# Reshaping a nanobody against an NTF2 family protein

The surface this nanobody covers combines two helical stretches, a short strand and nearby loops, including the tail at the end of the chain. It belongs to a nuclear transport factor 2 family protein from Paludibacterium sp., and it mixes hydrophobic side chains with exposed backbone and a few charges.

Target sequence: MARQINGAVKVARAYFEAMANKDVAGVLALAAEQVTCDSPAGSLSGVQAYRGFHEGFARMLEKLTLQALFGDEERAVIVYRADTLPVKGGYVTEHLTVRAGKIVADQFIYDAAPYAAYLAALPQR

Starting nanobody: QVQLVESGGGLVQAGGSLRLSCAASGFYLGWSRVAWYRQAPGKEREWVAAIIGFNGSTKYADSVKGRFTISRDNAKNTVYLQMNSLKPEDTAVYYCYVRLVDEYWGQGTQVTVSA

Folding the sequences together gives this model.
Amino acid sequence: MARQINGAVKVARAYFEAMANKDVAGVLALAAEQVTCDSPAGSLSGVQAYRGFHEGFARMLEKLTLQALFGDEERAVIVYRADTLPVKGGYVTEHLTVRAGKIVADQFIYDAAPYAAYLAALPQR
Amino acid sequence: QVQLVESGGGLVQAGGSLRLSCAASGFYLGWSRVAWYRQAPGKEREWVAAIIGFNGSTKYADSVKGRFTISRDNAKNTVYLQMNSLKPEDTAVYYCYVRLVDEYWGQGTQVTVSA
Repeated sequence: MARQINGAVKVARAYFEAMANKDVAGVLALAAEQVTCDSPAGSLSGVQAYRGFHEGFARMLEKLTLQALFGDEERAVIVYRADTLPVKGGYVTEHLTVRAGKIVADQFIYDAAPYAAYLAALPQR
Repeated sequence: QVQLVESGGGLVQAGGSLRLSCAASGFYLGWSRVAWYRQAPGKEREWVAAIIGFNGSTKYADSVKGRFTISRDNAKNTVYLQMNSLKPEDTAVYYCYVRLVDEYWGQGTQVTVSA
């Protein structure tokens, strides 16, 4: 039985649209139960931890602008700019691994330094 | 709904150790600035230590440097304060504070250090 051509690209497009609309439930519907997520902010495993990660992202997000989306039936790479409370127009790349129509791994690649600088500059209480 | 739960406080003799935990639900702590504050009776709340989201860098008040260590476990969405070589002056209610977009305070956990 032939594999669906660019199946991971179709999942990645739906994922990006859900994320851009702050539709966390829509993001989770595309994720496997044991999804892993690696980022400069740390690593996590499992769909419940992934929910918390994406709820946090949605909370600080103002706008996503898609730059590029490439992939095949099992992997996709999304490049986008993110306007967030800490950083405007930061480039983000996500490398997604997809199996059986679900995201099993999500690797975030971005420069963390300006985000950390923003947090360090917040007033102490 | 964001909730912060502190635990690990108690009564300990001077020179002892305690580990405080701040567990969060409803968002990922790895993106936030997480700090511990403390307030002794009749005193103003004072900053103790912080761990910065994204890169995990840490900062400490001079009064606790070398004795306290703040750390983060992303898998458990929990921040810890390891308190060693405790002194009676460390007696206070310790509060977890989280800031990214909004700010949140825990309810506090009592630490009592006897002479």

Numbering runs sequentially along each chain and follows no antibody scheme. All structures and binding changes here are computed predictions, with nothing measured at the bench. Each mutant is built on the running best, initially the starting nanobody, and compared with it. Substitutions are always in the binder.

## What does F27->L + L100->Y do?

The modelled interaction stays about the same, so the starting design remains the running best. In CDR3, tyrosine keeps the leucine's contact with target M60, reaches target R59 and hydrogen bonds to the backbone of target G56. In CDR1, the smaller L27 largely lets go of target R59. A gain and a loss may be cancelling.

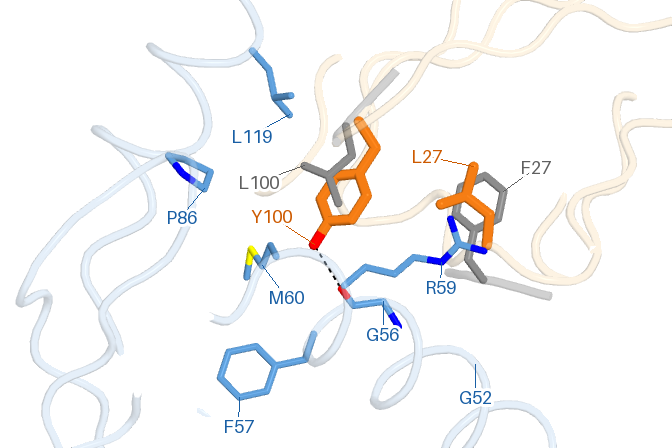
L100->Y and F27->L near target G56, R59 and M60, with old side chains gray, new ones orange and target residues blue. Throughout, dashed lines are the polar contacts of just the one model drawn; some don't hold up in repeat predictions, and the text doesn't count them.

## How does G30->D fare?

This substitution is expected to reduce affinity and is dropped. Like glycine, aspartate at this CDR1 position only grazes target A41, but binder Y28 loses its hydrogen bond to that residue's backbone. The added charge or reduced flexibility may unsettle the loop.

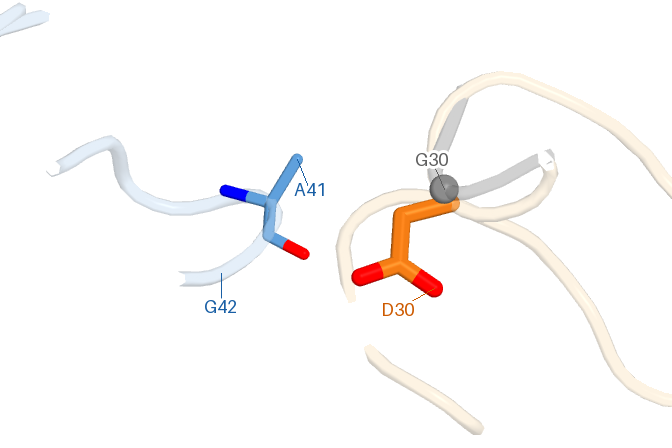
G30->D beside target A41 and G42.

## What happens with Y28->F + S32->G?

The modelled interaction gets stronger, and this mutant becomes the running best. Without its hydroxyl, residue 28 gives up the hydrogen bond to target A41, but its ring now lies against target A41 and G42 as well as L44 and F53. Binder W31 also reaches target A41, while residue 32 still only brushes target L119.

A plain ring may sit better on this mostly nonpolar patch, although the flexibility of G32 could contribute too.

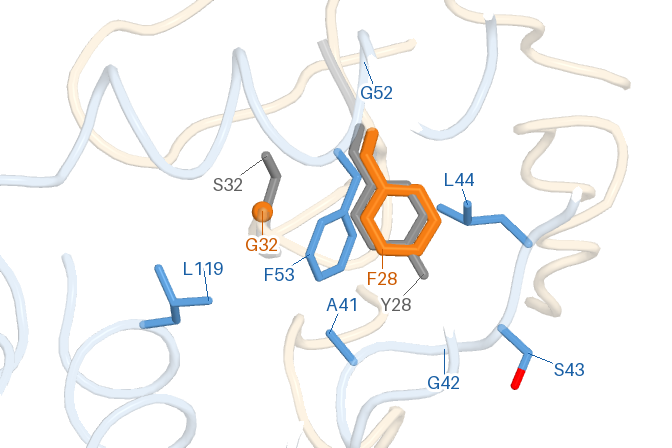
Y28->F and S32->G with target A41, G42, L44, F53 and L119.

## What comes of F28->Y + R33->T?

Predicted affinity falls sharply. The returning tyrosine makes only glancing contacts where phenylalanine was well seated. At the end of CDR1, threonine keeps the arginine's hydrogen bond to the backbone of target L119 but lacks the one to target L122. Two separate parts of the interface are disturbed, and either could drive the loss.

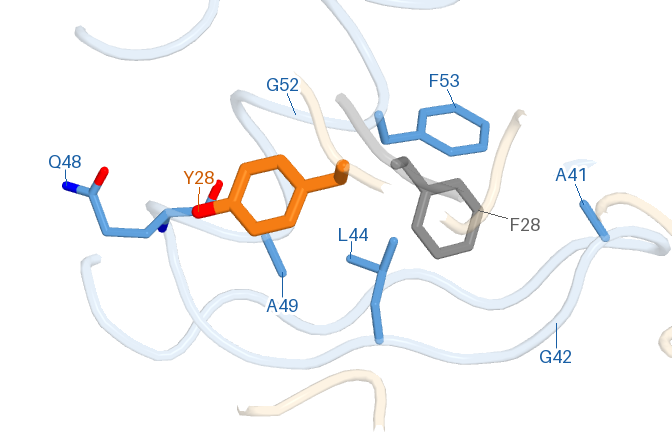
F28->Y among target A41, L44, G52 and F53.

## How does R33->F + L100->M compare?

The modelled interaction gets weaker. Methionine rests on target M60 just as leucine does, which points suspicion toward position 33. A phenyl ring cannot donate the hydrogen bonds that arginine offers to the target backbone at L119 and L122, and here it finds little packing in return.

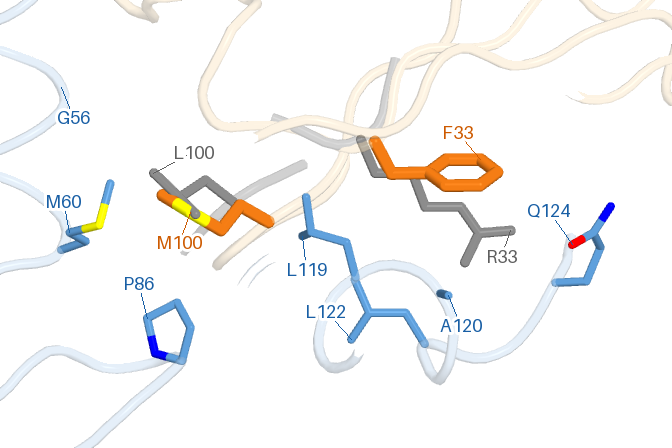
L100->M and R33->F near target M60, L119, L122 and Q124.

## What is the effect of R33->Y + E103->G?

This pair is expected to reduce affinity. Tyrosine skims the target's tail without reproducing the arginine's backbone hydrogen bonds. Meanwhile, glycine in CDR3 removes the salt bridge between binder E103 and target R125. Both substitutions take away polar contacts at the end of the target, so both plausibly matter.

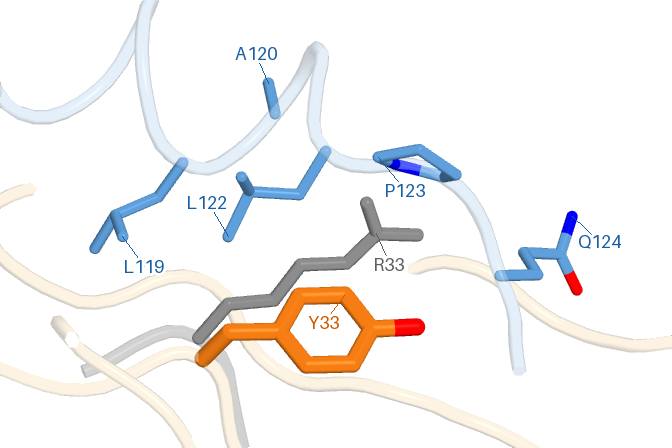
R33->Y beside target L119, L122 and Q124.

## Where does F28->Y + R33->S lead?

It leads to a much weaker modelled interaction. This time Y28 does hydrogen bond to the backbone of target A41, but it loses the ring's packing on target A41 and G42. Serine, like threonine, bonds to target L119 and misses target L122. A short hydroxyl side chain seems a poor stand-in for arginine, though both tests also carry Y28.

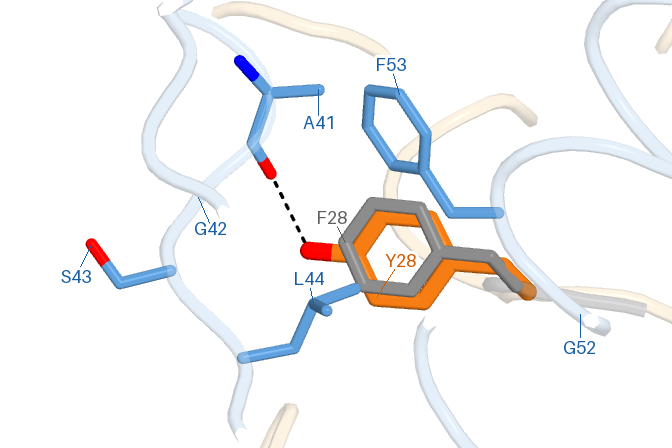
F28->Y with target A41, G42, L44 and F53.

## What does G30->V + F54->Y change?

A large loss of affinity is predicted. Valine settles against target A41, while binder F28 and W31 lose their contacts there. In CDR2, Y54 keeps target Y115 and A116 and picks up A41, but leaves target M60, Y110 and L119. Crowding around target A41 and a poorly accommodated hydroxyl are both reasonable explanations.

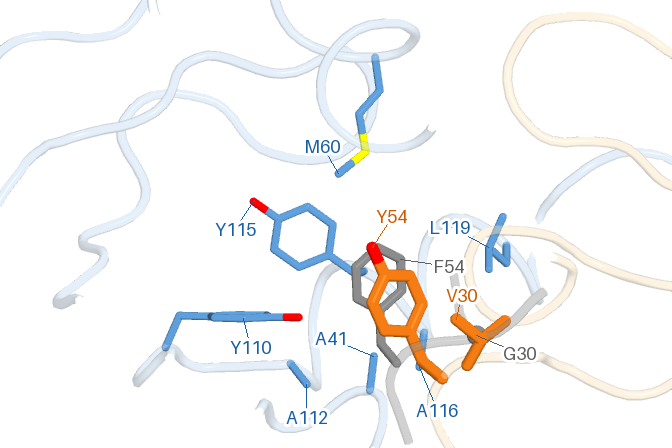
F54->Y and G30->V near target A41, Y110, Y115 and A116.

## How does F28->T turn out?

The modelled interaction weakens. Threonine makes a hydrogen bond to the backbone of target F53 but gives up the ring's packing across target A41, G42, L44 and F53. Binder W31 loses contacts as well. Because this substitution comes alone, it is good evidence that hydrophobic coverage is worth more here than a new polar bond.

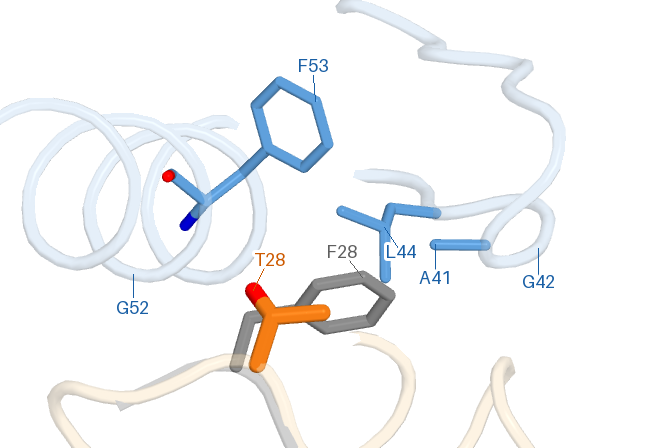
F28->T beside target A41, G42, L44 and F53.

## What happens with R99->G?

This substitution is expected to enhance affinity, and it joins F28 and G32 in the running best. The CDR3 arginine leans on target L122, which glycine scarcely reaches. Elsewhere, binder F54 gains target P40 and A112 and binder V101 gains target R59, although binder R33 loses its bond to target L119.

Removing a bulky side chain may let the loops settle more favorably. A residue can touch the target and still be a net cost.

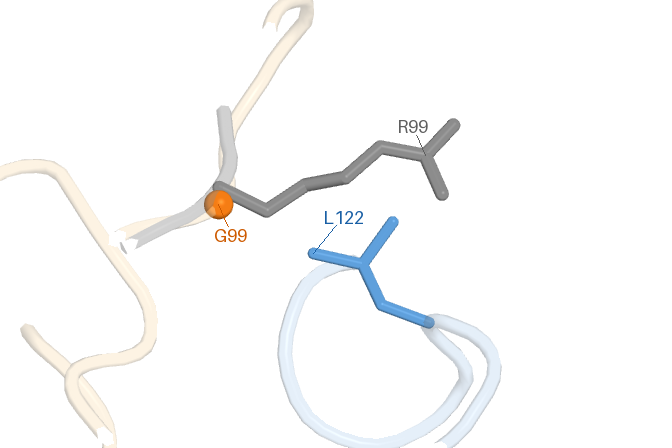
R99->G next to target L122.

## How does F27->Y fare?

Predicted affinity is essentially unchanged, and the running best keeps F27. Either ring lies against target G56, and the added hydroxyl finds no hydrogen bond partner on the target. Small gains and losses elsewhere appear to balance.

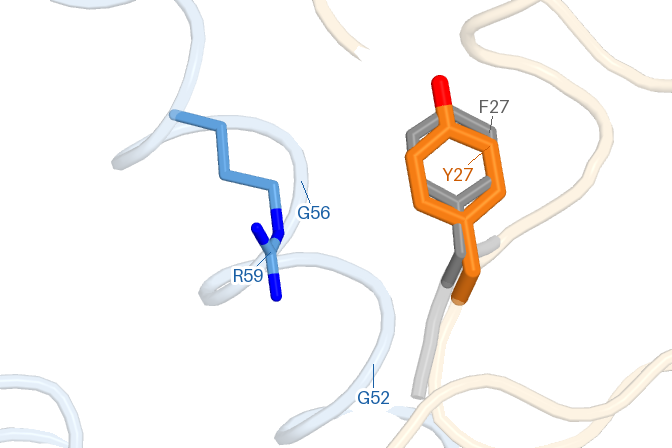
F27->Y near target G52, G56 and R59.

## What comes of R33->A + V101->S?

The modelled interaction gets far weaker. Alanine touches target P123 but cannot replace the arginine's hydrogen bond to target L122. In CDR3, serine largely abandons the valine's packing on target R59, M60 and L85, a mostly greasy spot that probably suits a nonpolar side chain. The two costs cannot be separated here.

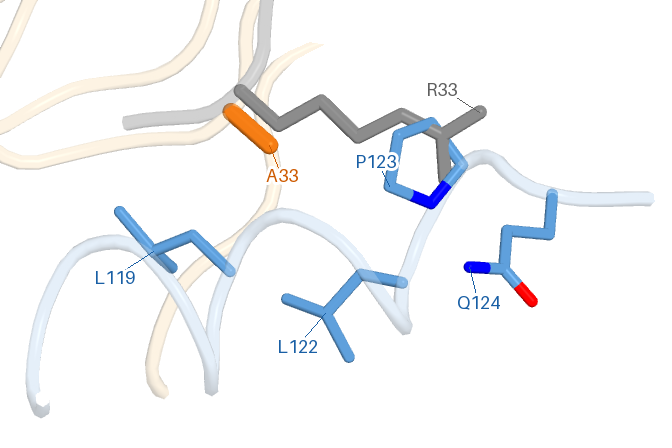
R33->A with target L119, L122 and P123.

## What does F28->Y + G32->S do?

Restoring these two starting residues is expected to reduce affinity. Tyrosine regains its hydrogen bond to target A41 but loses packing on target G42 and a backbone bond to target G52. Residue 32 stays at the fringe of target L119. The F28 and G32 pair therefore holds its advantage with G99 present, though each one's share remains unknown.

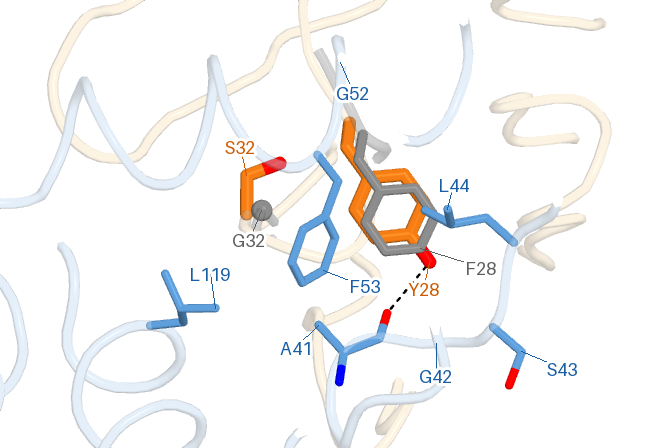
F28->Y and G32->S near target A41, G42, G52 and L119.

## How does F27->L + F28->W compare?

This mutant has a weaker modelled interaction. Tryptophan covers the same patch as phenylalanine and adds packing on target G52, yet binder W31 loses target A41 and binder F54 loses target P40. Leucine also loosens the contact with target G56. The larger ring may displace its neighbors, but L27 could share the blame.

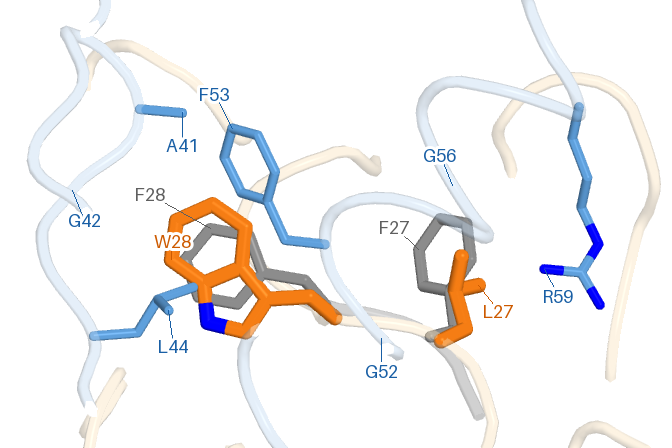
F28->W and F27->L among target A41, L44, G52, F53 and G56.

## What is the effect of G26->N + I52->F?

The modelled interaction strengthens, and both substitutions pass into the running best. In CDR2, binder residue 52 shifts from target A116 and L119 to target L119 and A120, a nonpolar stretch of helix that plausibly suits a flat ring. In CDR1, N26 stays on the rim, lightly touching target R51, G52, E55 and R59. The ring offers the more visible explanation, but neither substitution is tested alone.

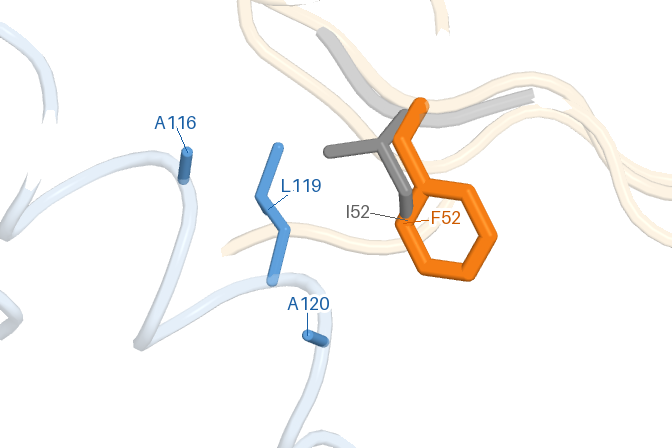
I52->F beside target A116, L119 and A120.

## Where does N26->G + F54->G lead?

Predicted affinity drops. Residue 26 makes only faint contacts in either form. Binder F54, however, bridges the target's P40 and A41 loop to its Y110, A112, Y115, A116 and L119, and glycine leaves that hydrophobic site nearly empty. This is the likelier cause, although losing N26 may add to it.

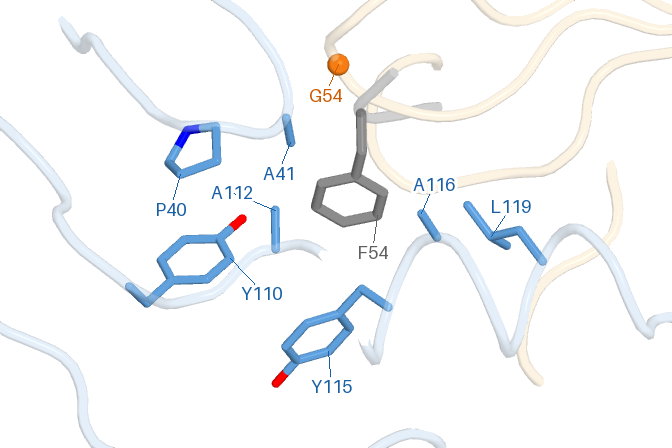
F54->G with target P40, A41, Y110, Y115 and L119.

## How does F28->W + F54->I turn out?

The pair is expected to reduce affinity greatly. Tryptophan again keeps the contacts of position 28, and binder W31 again loses target A41. Isoleucine retains only target A112 and Y115 from the broad site that F54 fills. Being hydrophobic is apparently not enough, and shape may matter at both positions.

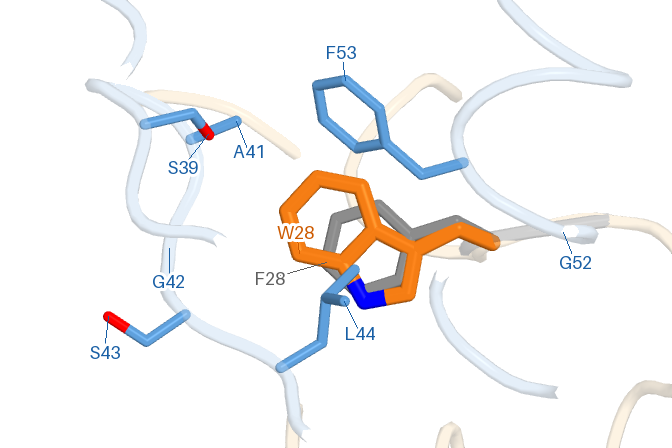
F28->W near target A41, G42, L44 and F53.

## What does R33->L + G53->R change?

The modelled interaction becomes much weaker. Leucine still touches target L122 but forms neither of the arginine's backbone bonds to target L122 and P123. The new CDR2 arginine hydrogen bonds to target A41, while its neighbor F54 loses target A41, Y110 and Y115. The new bond may come at the price of pushing that ring out of place.

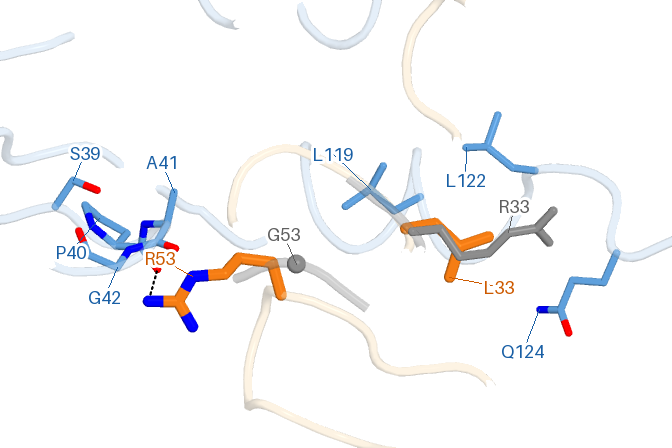
R33->L and G53->R with target P40, A41, L119 and L122.

## What happens with N26->T + Y104->V?

Predicted affinity falls steeply, and the contacts do not explain why. Residue 26 stays peripheral, and valine in CDR3 loses only a faint touch on target R59. Binder F54 slips off target P40, but binder D102 gains a salt bridge to target R59. An effect on loop shape is one possibility.

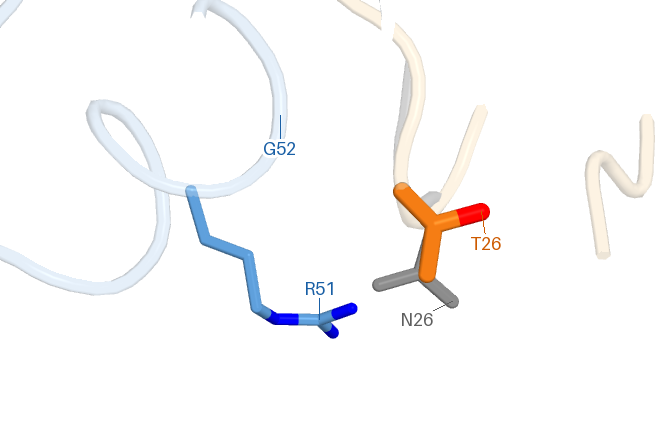
N26->T beside target R51 and G52.

## The design with G26->N + Y28->F + S32->G + I52->F + R99->G

The best design overall carries these five substitutions. Its modelled interaction is far stronger than that of the starting nanobody, and its interface is predicted with confidence.

Final sequence: QVQLVESGGGLVQAGGSLRLSCAASNFFLGWGRVAWYRQAPGKEREWVAAIFGFNGSTKYADSVKGRFTISRDNAKNTVYLQMNSLKPEDTAVYYCYVGLVDEYWGQGTQVTVSA

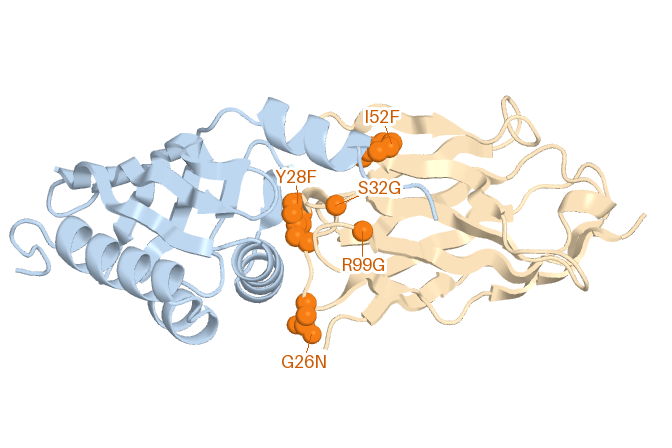
The whole final complex, with the target pale blue, the binder pale orange and side chains that differ from the start as orange spheres.

## What this target wants from a binder

The predictions favor well-fitted aromatic rings on the target's nonpolar patches. Binder F28 covers target A41, G42, L44 and F53, and binder F54 fills the site around target Y110 and Y115. Binder F52 lies on target L119 and A120, while binder W31, never varied, spans target F53, F57 and M60. Nonpolar L100 and V101 in CDR3 complete the cover over target M60.

Along the target's tail, the favored contacts are polar. Binder R33 bonds to the backbone at target L122 and P123, and binder E103 pairs with target R125. Every mutant lacking R33 has lower predicted affinity, although each carries a second substitution.

The predictions also favor leaving room, with glycine at binder positions 30 and 99 and, less certainly, 32 and 53. They argue against adding a hydroxyl to F28 or F54, changing the size of those rings, or trading their packing for a new hydrogen bond. Binder N26 and Y104 are best kept as well, since replacing them together is predicted to be costly despite how little they touch the target.